Q: The target is a DUF1643 domain-containing protein from Bacillota.

Target sequence: MSDIKKYTGDIAIESIFSDDGRHRFILRRKYSSSRHQLNDRKIVFILINPSYSDELLFDKTNRLASNIGVKDGYNEVVILNIFSLVTKDTKTLNKELQSANHRKNDLYIVEEVKKADRVILAWGIDEKYKDRIDSVKQLIKNSGIENDKVFSISYKDKNGKVYNPAHLSMYITDNPPNFEIKKFDLD

Starting minibinder sequence: MELTIKVHLTELEDGSVDVVAEYNADDSTDELGYLEAKDAVADILEQLFPDEDDDEEREITIKIIRRKN

In silico complex, binder last:
Amino acid sequence: MSDIKKYTGDIAIESIFSDDGRHRFILRRKYSSSRHQLNDRKIVFILINPSYSDELLFDKTNRLASNIGVKDGYNEVVILNIFSLVTKDTKTLNKELQSANHRKNDLYIVEEVKKADRVILAWGIDEKYKDRIDSVKQLIKNSGIENDKVFSISYKDKNGKVYNPAHLSMYITDNPPNFEIKKFDLD
Amino acid sequence: MELTIKVHLTELEDGSVDVVAEYNADDSTDELGYLEAKDAVADILEQLFPDEDDDEEREITIKIIRRKN
């Protein structure tokens, strides 16, 4: 029966939504720990869209992003998306693609990327999203972030096919995860 | 509209762990707030006590508390 604290840890989380709750612009996690030295450094992940319907996928994707950031010493992990629409799966997203990005989302992307110490792209390689991806690449360029701070998740499946940027969910079933973080050329 | 969550974890010298998560949500954001709070609890536990060896047992107490705005 010890009252003595061996370790403490905190997470502060902020999620910002549109007024009707249908769009999420930011999921931010800030960490502090009495044991580990985390630096005041910000890592930003840019995914496809927010999904809350699959508890397993939601849990694993957020934790993978947080694990990557915290392992590398970042105390601030931010999740952004190329589409802001909250959906339960990509089939729903594809049916509503014309309205999947709220007009405010681009402002949050630019502002969060501008202040980032590292940006990790993980929006996949689906050609359906090419026009939106090209637009977001331009937003990242216009933010003024240095090119050497922009990275992607790269995944190589067992058949040798390379996904760059990969979607984070592709790594959930691997143990250990078969991915690497690579510098990404926005051009 | 803003959803906020704060998670605090304490490990005591005897190895027991207390986790408290508080989220501020209204009725329209309650389900999302709870899901994000539950995910944050799993996150802090997994990062600080990875499941690499199941020979040790520890007592873990988890509370998830909604604060109405």
């Amino acid at each position: 029966m010890s009252d003595i604290k061996k370790y403490t840890g905190d997470i502060a989380i902020e999620s910002i939504f549109s007024d009707d709750g249908r769009h999420r612009f930011i999921l931010r996690r800030k960490y502090s720990s009495s044991r580990h030295q985390l630096n005041d450094r910000k890592i930003v992940f840019i995914l496809i869209n927010p999904s809350y319907s699959d508890e397993l996928l939601f849990d694993k994707t957020n934790r993978l992003a947080s694990n990557i950031g915290v392992k590398d010493g970042y105390n601030e992990v931010v999740i952004l998306n190329i589409f802001s629409l909250v959906t339960k799966d990509t089939k729903t997203l594809n049916k509503e693609l014309q309205s999947a990005n709220h007009r405010k989302n681009d402002l949050y992307i630019v502002e969060e990327v501008k202040k980032a110490d590292r940006v990790i792209l993980a929006w996949g390689i689906d050609e359906k999203y090419k026009d939106r991806i090209d637009s977001v690449k331009q937003l990242i360029k216009n933010s003024g972030i240095e090119n050497d701070k922009v990275f992607s998740i790269s995944y190589k499946d067992k058949n040798g096919k390379v996904y760059n940027p990969a979607h984070l969910s592709m790594y959930i079933t691997d143990n250990p995860p078969n991915f690497e973080i690579k510098k990404f050329d926005l051009d | 509209m803003e959803l906020t969550i704060k998670v605090h974890l304490t490990e005591l010298e005897d190895g027991s762990v207390d986790v408290v998560a508080e989220y501020n949500a209204d009725d329209s954001t309650d389900e999302l707030g709870y899901l994000e709070a539950k995910d944050a609890v799993a996150d802090i536990l997994e990062q600080l006590f990875p499941d690499e060896d199941d020979d040790e047992e520890r007592e873990i107490t988890i509370k998830i508390i909604r604060r109405k705005n």

A: All structures and outcomes here are computed predictions, with no experimental check.

Q: What does mutating the binder's valine 7 to alanine do?

A: Val7, in the binder's first strand, forms a backbone hydrogen bond with target Ile11. The mutation is expected to help and is carried forward. Ala7 keeps that bond, and binder Leu48 gains contact with target Tyr7 and Gly9. A smaller side chain may let the binder's helix settle closer.

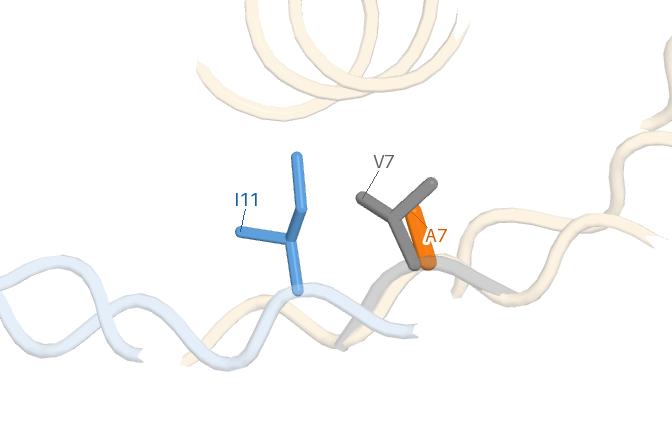
Valine 7 to alanine beside target Ile11, with the old side chain gray, the new one orange and target residues blue. The close-ups each come from a single predicted structure, whose polar contacts are dashed; the text follows the consensus of the predictions, so the two can differ.

Q: What about glutamate 36 to leucine with glutamate 46 to threonine?

A: Both sit in the binder's helix. Glu36 hydrogen-bonds to target Ser15 and Tyr52, while Glu46 grazes target Arg63 and Asn67. The pair comes out ahead in the prediction and becomes the best design so far. Leu36 lightly contacts target Ile13, Ser15 and Leu27, and Thr46 brushes Arg63. Leucine may suit that largely nonpolar patch better than a charge, though either mutation could be responsible.

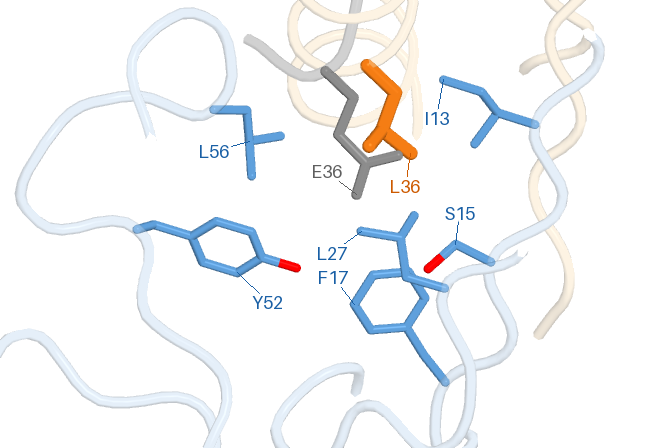
Glutamate 36 to leucine, with target Ile13, Ser15, Leu27 and Tyr52.

Q: And lysine 38 to glutamate with aspartate 43 to threonine?

A: In the helix, Lys38 rests on target Leu57. Asp43 forms a salt bridge with target Arg29, hydrogen-bonds to Tyr31 and touches Ile11 and Arg63. This design is a far poorer predicted binder, and it cannot be placed reliably on the target. Losing the salt bridge is a plausible cause, but the charge reversal at 38 may also matter.

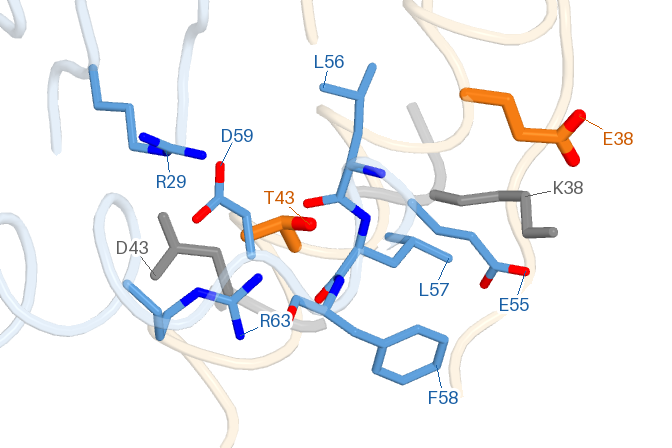
Aspartate 43 to threonine and lysine 38 to glutamate, overlaid on the earlier pose near target Arg29, Leu57 and Arg63.

Q: How does leucine 3 to glycine with alanine 7 to leucine fare?

A: These strand residues make backbone hydrogen bonds with target Ser15 and Ile11, respectively. The predicted effect is strongly negative, with no dependable binding arrangement. Glycine may loosen the strand and leucine may crowd position 7, but their effects are not separated.

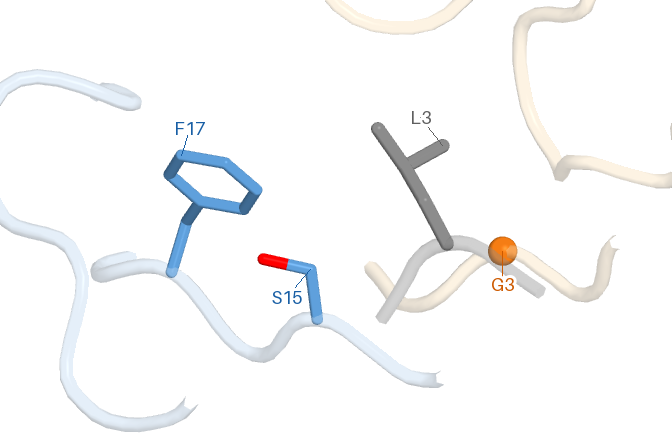
Leucine 3 to glycine, overlaid on the earlier pose beside target Ser15 and Phe17.

Q: What happens with isoleucine 5 to valine and leucine 9 to glycine?

A: Ile5 pairs with the backbone of target Ile13 and packs against it. Further along the strand, Leu9 bonds through its backbone to target Thr8 and Gly9. This design outperforms the best design so far in silico and replaces it. The bonds to target Ile13 and Gly9 persist, binder Thr4 now touches target Glu14, and binder Leu12 reaches target Asp3 and Lys5. Less bulk may improve how the strands lie together, though neither mutation is tested alone.

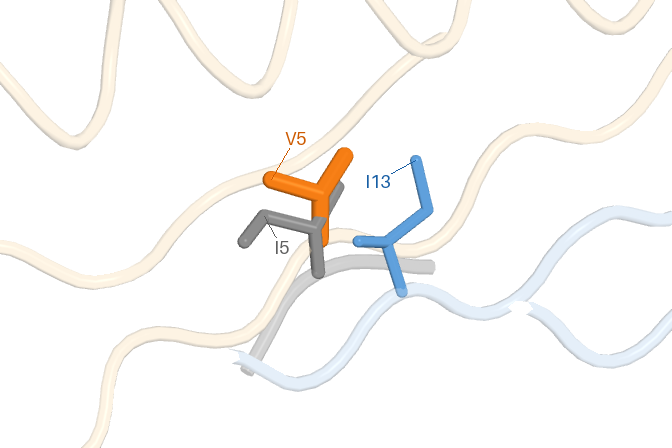
Isoleucine 5 to valine beside target Ile13.

Q: What about leucine 3 to histidine with histidine 8 to asparagine?

A: Leu3 pairs with target Ser15 and lies against Phe17, while binder His8 touches and hydrogen-bonds to target Asp10. The mutations are expected to hurt. The binder sits differently, with His3 bonding to target Phe17 and Asp19, and Asn8 touching target Ala12. This suggests that the strand slips out of its earlier register.

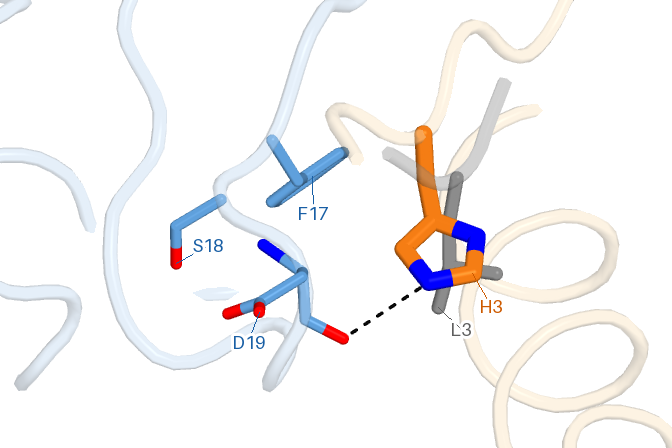
Leucine 3 to histidine near target Phe17, Ser18 and Asp19, with the old binder overlaid on the new pose.

Q: And lysine 38 to phenylalanine?

A: In the best design so far, Lys38 only skims target Glu55 and Leu56. The design comes out behind in the prediction. Phe38 meets target Phe58, but binder Thr4 and Gln47 lose their packing against target Glu14 and Tyr31. The aromatic contact may come at the expense of fit elsewhere.

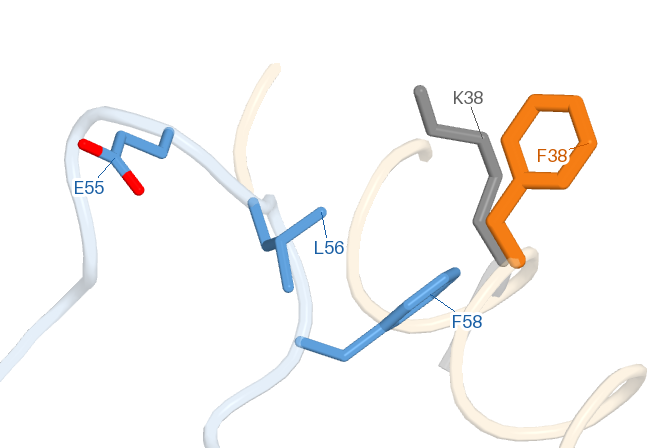
Lysine 38 to phenylalanine, with target Glu55, Leu56 and Phe58.

Q: What do methionine 1 to aspartate and isoleucine 44 to valine do?

A: Met1 starts the strand, packing against target Phe17 and pairing with its backbone. Ile44, in the helix, contacts target Asp10 and Ile11. This design underperforms by a wide margin in silico. Asp1 lies near target Asp19, Val44 moves to target Ile13, and binder Leu3 leaves Phe17. Charge repulsion and lost nonpolar packing may both contribute.

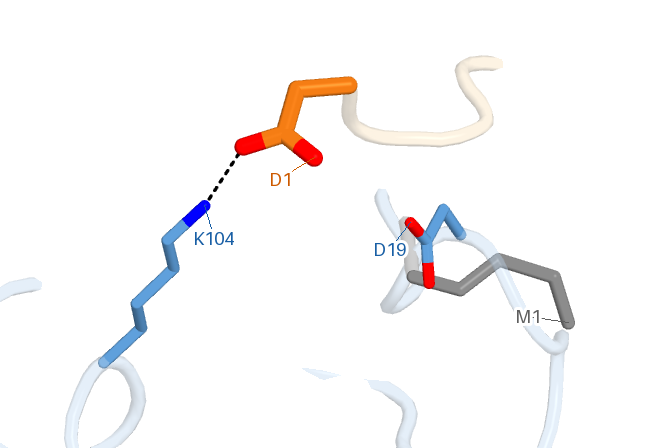
Methionine 1 to aspartate near target Asp19 and Lys104, with the old binder overlaid on the new pose.

Q: How about valine 5 to tryptophan?

A: Val5 makes a backbone hydrogen bond with target Ile13. The predicted effect is negative. Trp5 keeps the bond and spreads over target Ile13, Glu14 and Ser15, so lost contacts do not explain the result. The ring may be too bulky for this site.

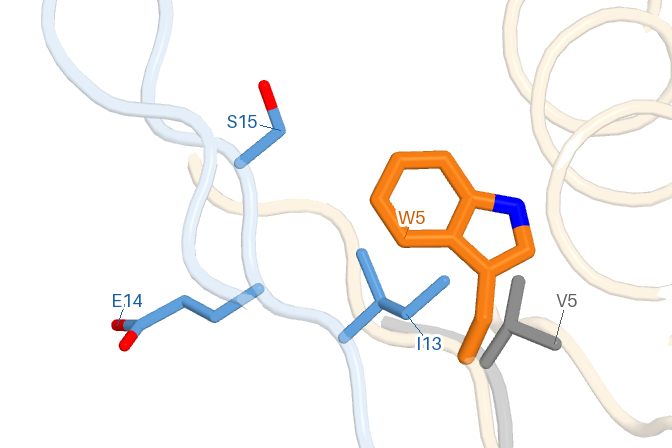
Valine 5 to tryptophan, with target Ile13, Glu14 and Ser15.

Q: And glutamate 2 to serine with threonine 10 to aspartate?

A: On the strand, Glu2 lies against the like-charged target Glu14, and Thr10 touches target Lys5. The prediction is essentially unchanged, so neither mutation is kept. Ser2 makes only faint contact, and Asp10 forms a salt bridge with Lys5. Better charge matching may earn little if water competes for these groups.

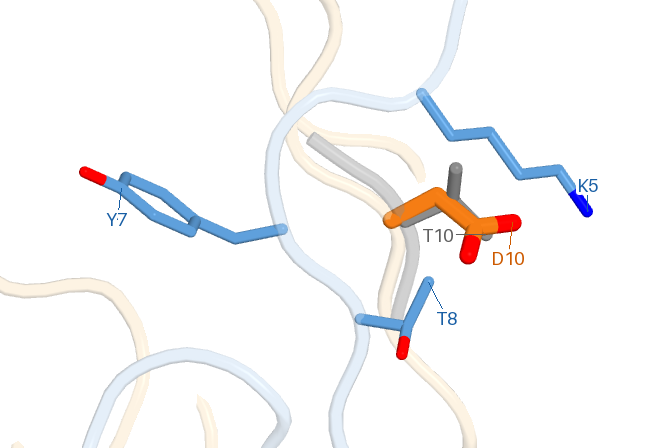
Threonine 10 to aspartate, with target Lys5, Tyr7 and Thr8.

Q: What does phenylalanine 49 to methionine do?

A: Phe49, in the loop after the helix, covers target Tyr7, Thr8 and Gly9. The result is a poorer predicted binder. Met49 finds no lasting contact, and neighboring binder residues rearrange theirs. A flat, rigid ring probably covers this stretch better than a flexible chain.

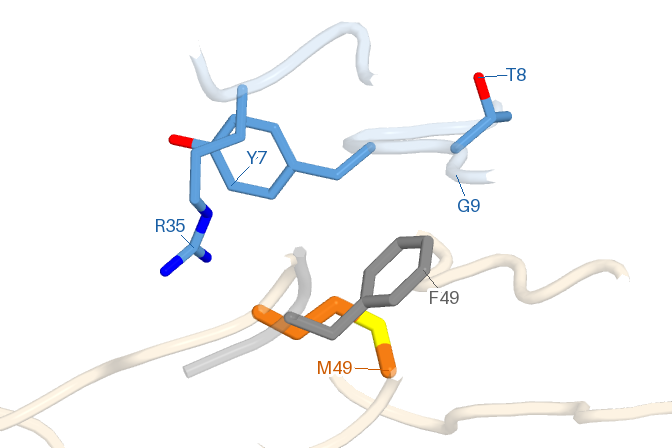
Phenylalanine 49 to methionine, with target Tyr7, Thr8, Gly9 and Arg35.

Q: What about leucine 36 to tryptophan with isoleucine 44 to leucine?

A: Leu36 now rests on target Ile13 and Leu57, and Ile44 on target Asp10 and Ile11. The pair comes out behind in the prediction. Leu44 keeps the same partners, and Trp36 reaches target Ile13, Ser15, Phe17 and Leu27. However, binder Leu3 and Ala40 lose their packing against Phe17 and Ile13, so the large ring may displace its neighbors.

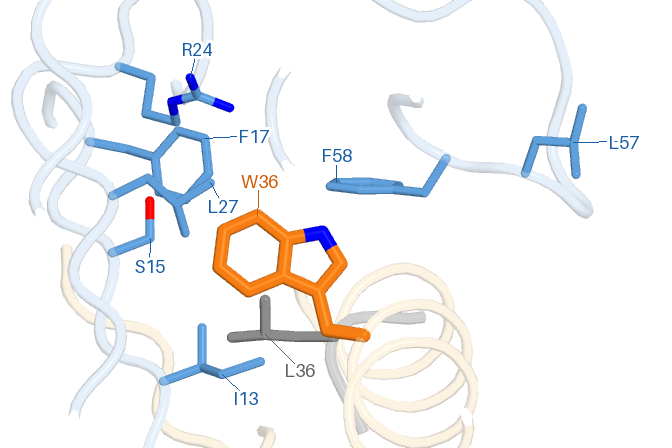
Leucine 36 to tryptophan, with target Ile13, Ser15, Phe17, Leu27 and Leu57.

Q: And leucine 36 to glutamate with glutamine 47 to aspartate?

A: Leu36 has those same nonpolar contacts, while Gln47, late in the helix, lies against target Tyr31 and hydrogen-bonds to Asn67. This combination is expected to hurt greatly. Glu36 bonds to target Ser15 and Asp47 forms a salt bridge with target Arg63, but binder Glu11 loses its backbone bond to target Lys6. The new polar contacts may draw the binder away from its strand pairing.

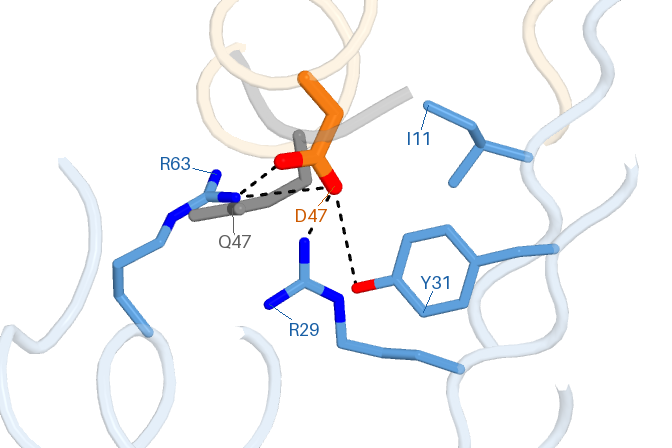
Glutamine 47 to aspartate near target Ile11, Arg29, Tyr31 and Arg63, with the old binder overlaid on the new pose.

Q: How does leucine 3 to serine with isoleucine 44 to valine fare?

A: Leu3 contacts target Ser15 and Phe17, and Ile44 contacts target Asp10 and Ile11. The design is a much poorer predicted binder. Ser3 retains the backbone bond to Ser15 but not the packing against Phe17, and Val44 touches only Ile11. Reduced nonpolar contact at either site could explain this.

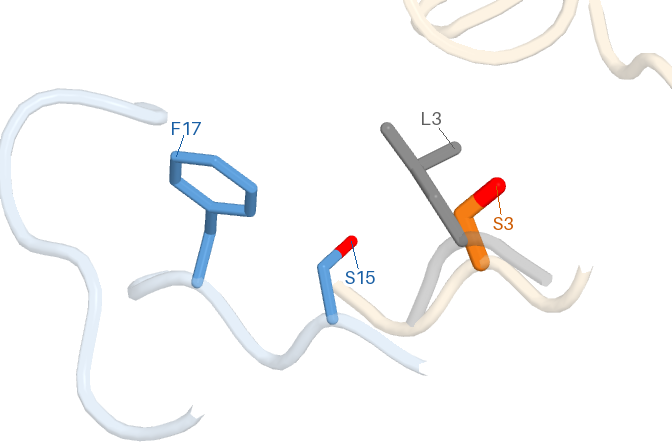
Leucine 3 to serine beside target Ser15 and Phe17.

Q: What happens with glutamate 13 to serine and phenylalanine 49 to tyrosine?

A: Glu13, in a loop, pairs with the backbone of target Ile4 and touches Ile4 and Lys6. Phe49 covers target Tyr7 through Gly9. The design falls far behind in the prediction. Ser13 keeps the pairing and adds a bond to the backbone of target Met1. Tyr49 trades its packing for a hydrogen bond to the backbone of Tyr7, and binder Leu48 loses target Tyr31 and His36. The added hydroxyl may reposition the ring, though its effect is not isolated.

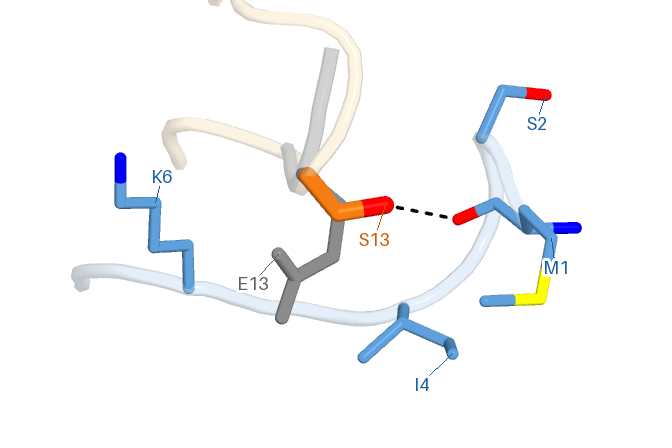
Glutamate 13 to serine, with target Met1, Ser2, Ile4 and Lys6.

Q: And glutamate 13 to aspartate?

A: Glu13 again starts against target Ile4 and Lys6. The predicted effect is about neutral, and the mutation is not kept. Asp13 loses Lys6 but retains its backbone bond and packing with Ile4, suggesting that the longer acidic side chain is unnecessary.

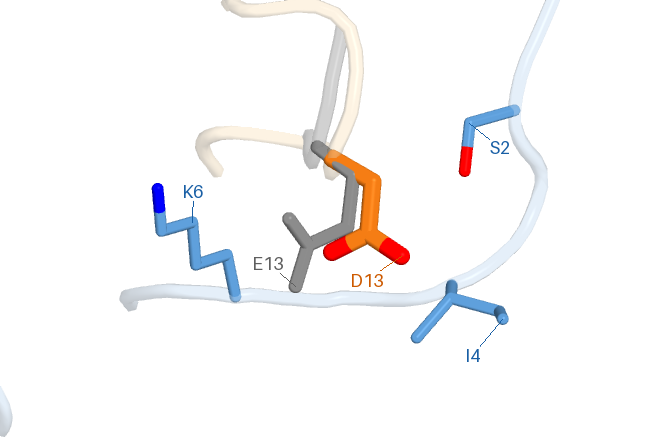
Glutamate 13 to aspartate, with target Ser2, Ile4 and Lys6.

Q: Which design is best overall?

A: It combines valine 7 to alanine, glutamate 36 to leucine, glutamate 46 to threonine, isoleucine 5 to valine and leucine 9 to glycine. It is a far better predicted binder than the start, with a confidently modelled interface.

Its sequence: MELTVKAHGTELEDGSVDVVAEYNADDSTDELGYLLAKDAVADILTQLFPDEDDDEEREITIKIIRRKN

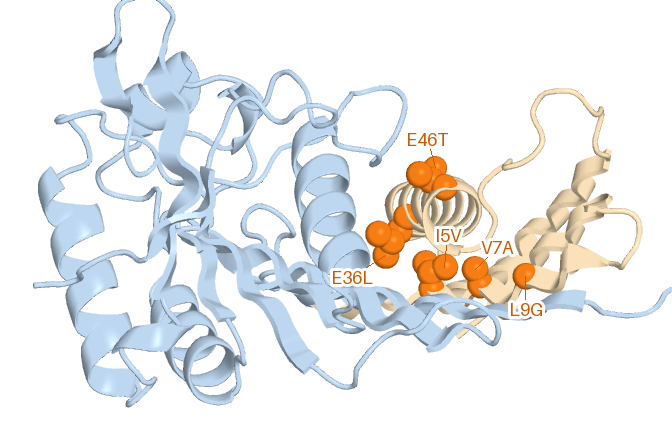
The final complex, with the target pale blue, the binder pale orange and side chains that differ from the start as orange spheres.

Q: What does this target want from a binder?

A: The predictions favor backbone pairing between binder residues 1 to 13 and the target stretch from Phe17 back to Ile4. Nonpolar binder Met1 and Leu3 cover target Phe17, while small residues suit positions 5, 7 and possibly 9.

On the binder's helix, they favor a medium-sized nonpolar Leu36 against target Ile13 and Leu57, an acidic Asp43 facing target Arg29 and Tyr31, Ile44 over target Asp10 and Ile11, and a neutral, polar Gln47 beside target Asn67. Much of this evidence comes from paired mutations. A single mutation supports keeping the ring of binder Phe49 over target Tyr7 through Gly9.

The predictions argue against large aromatics at binder positions 5, 38 and probably 36, polar replacements at 1 and 3, and giving up existing packing or backbone pairing for a new hydrogen bond or salt bridge.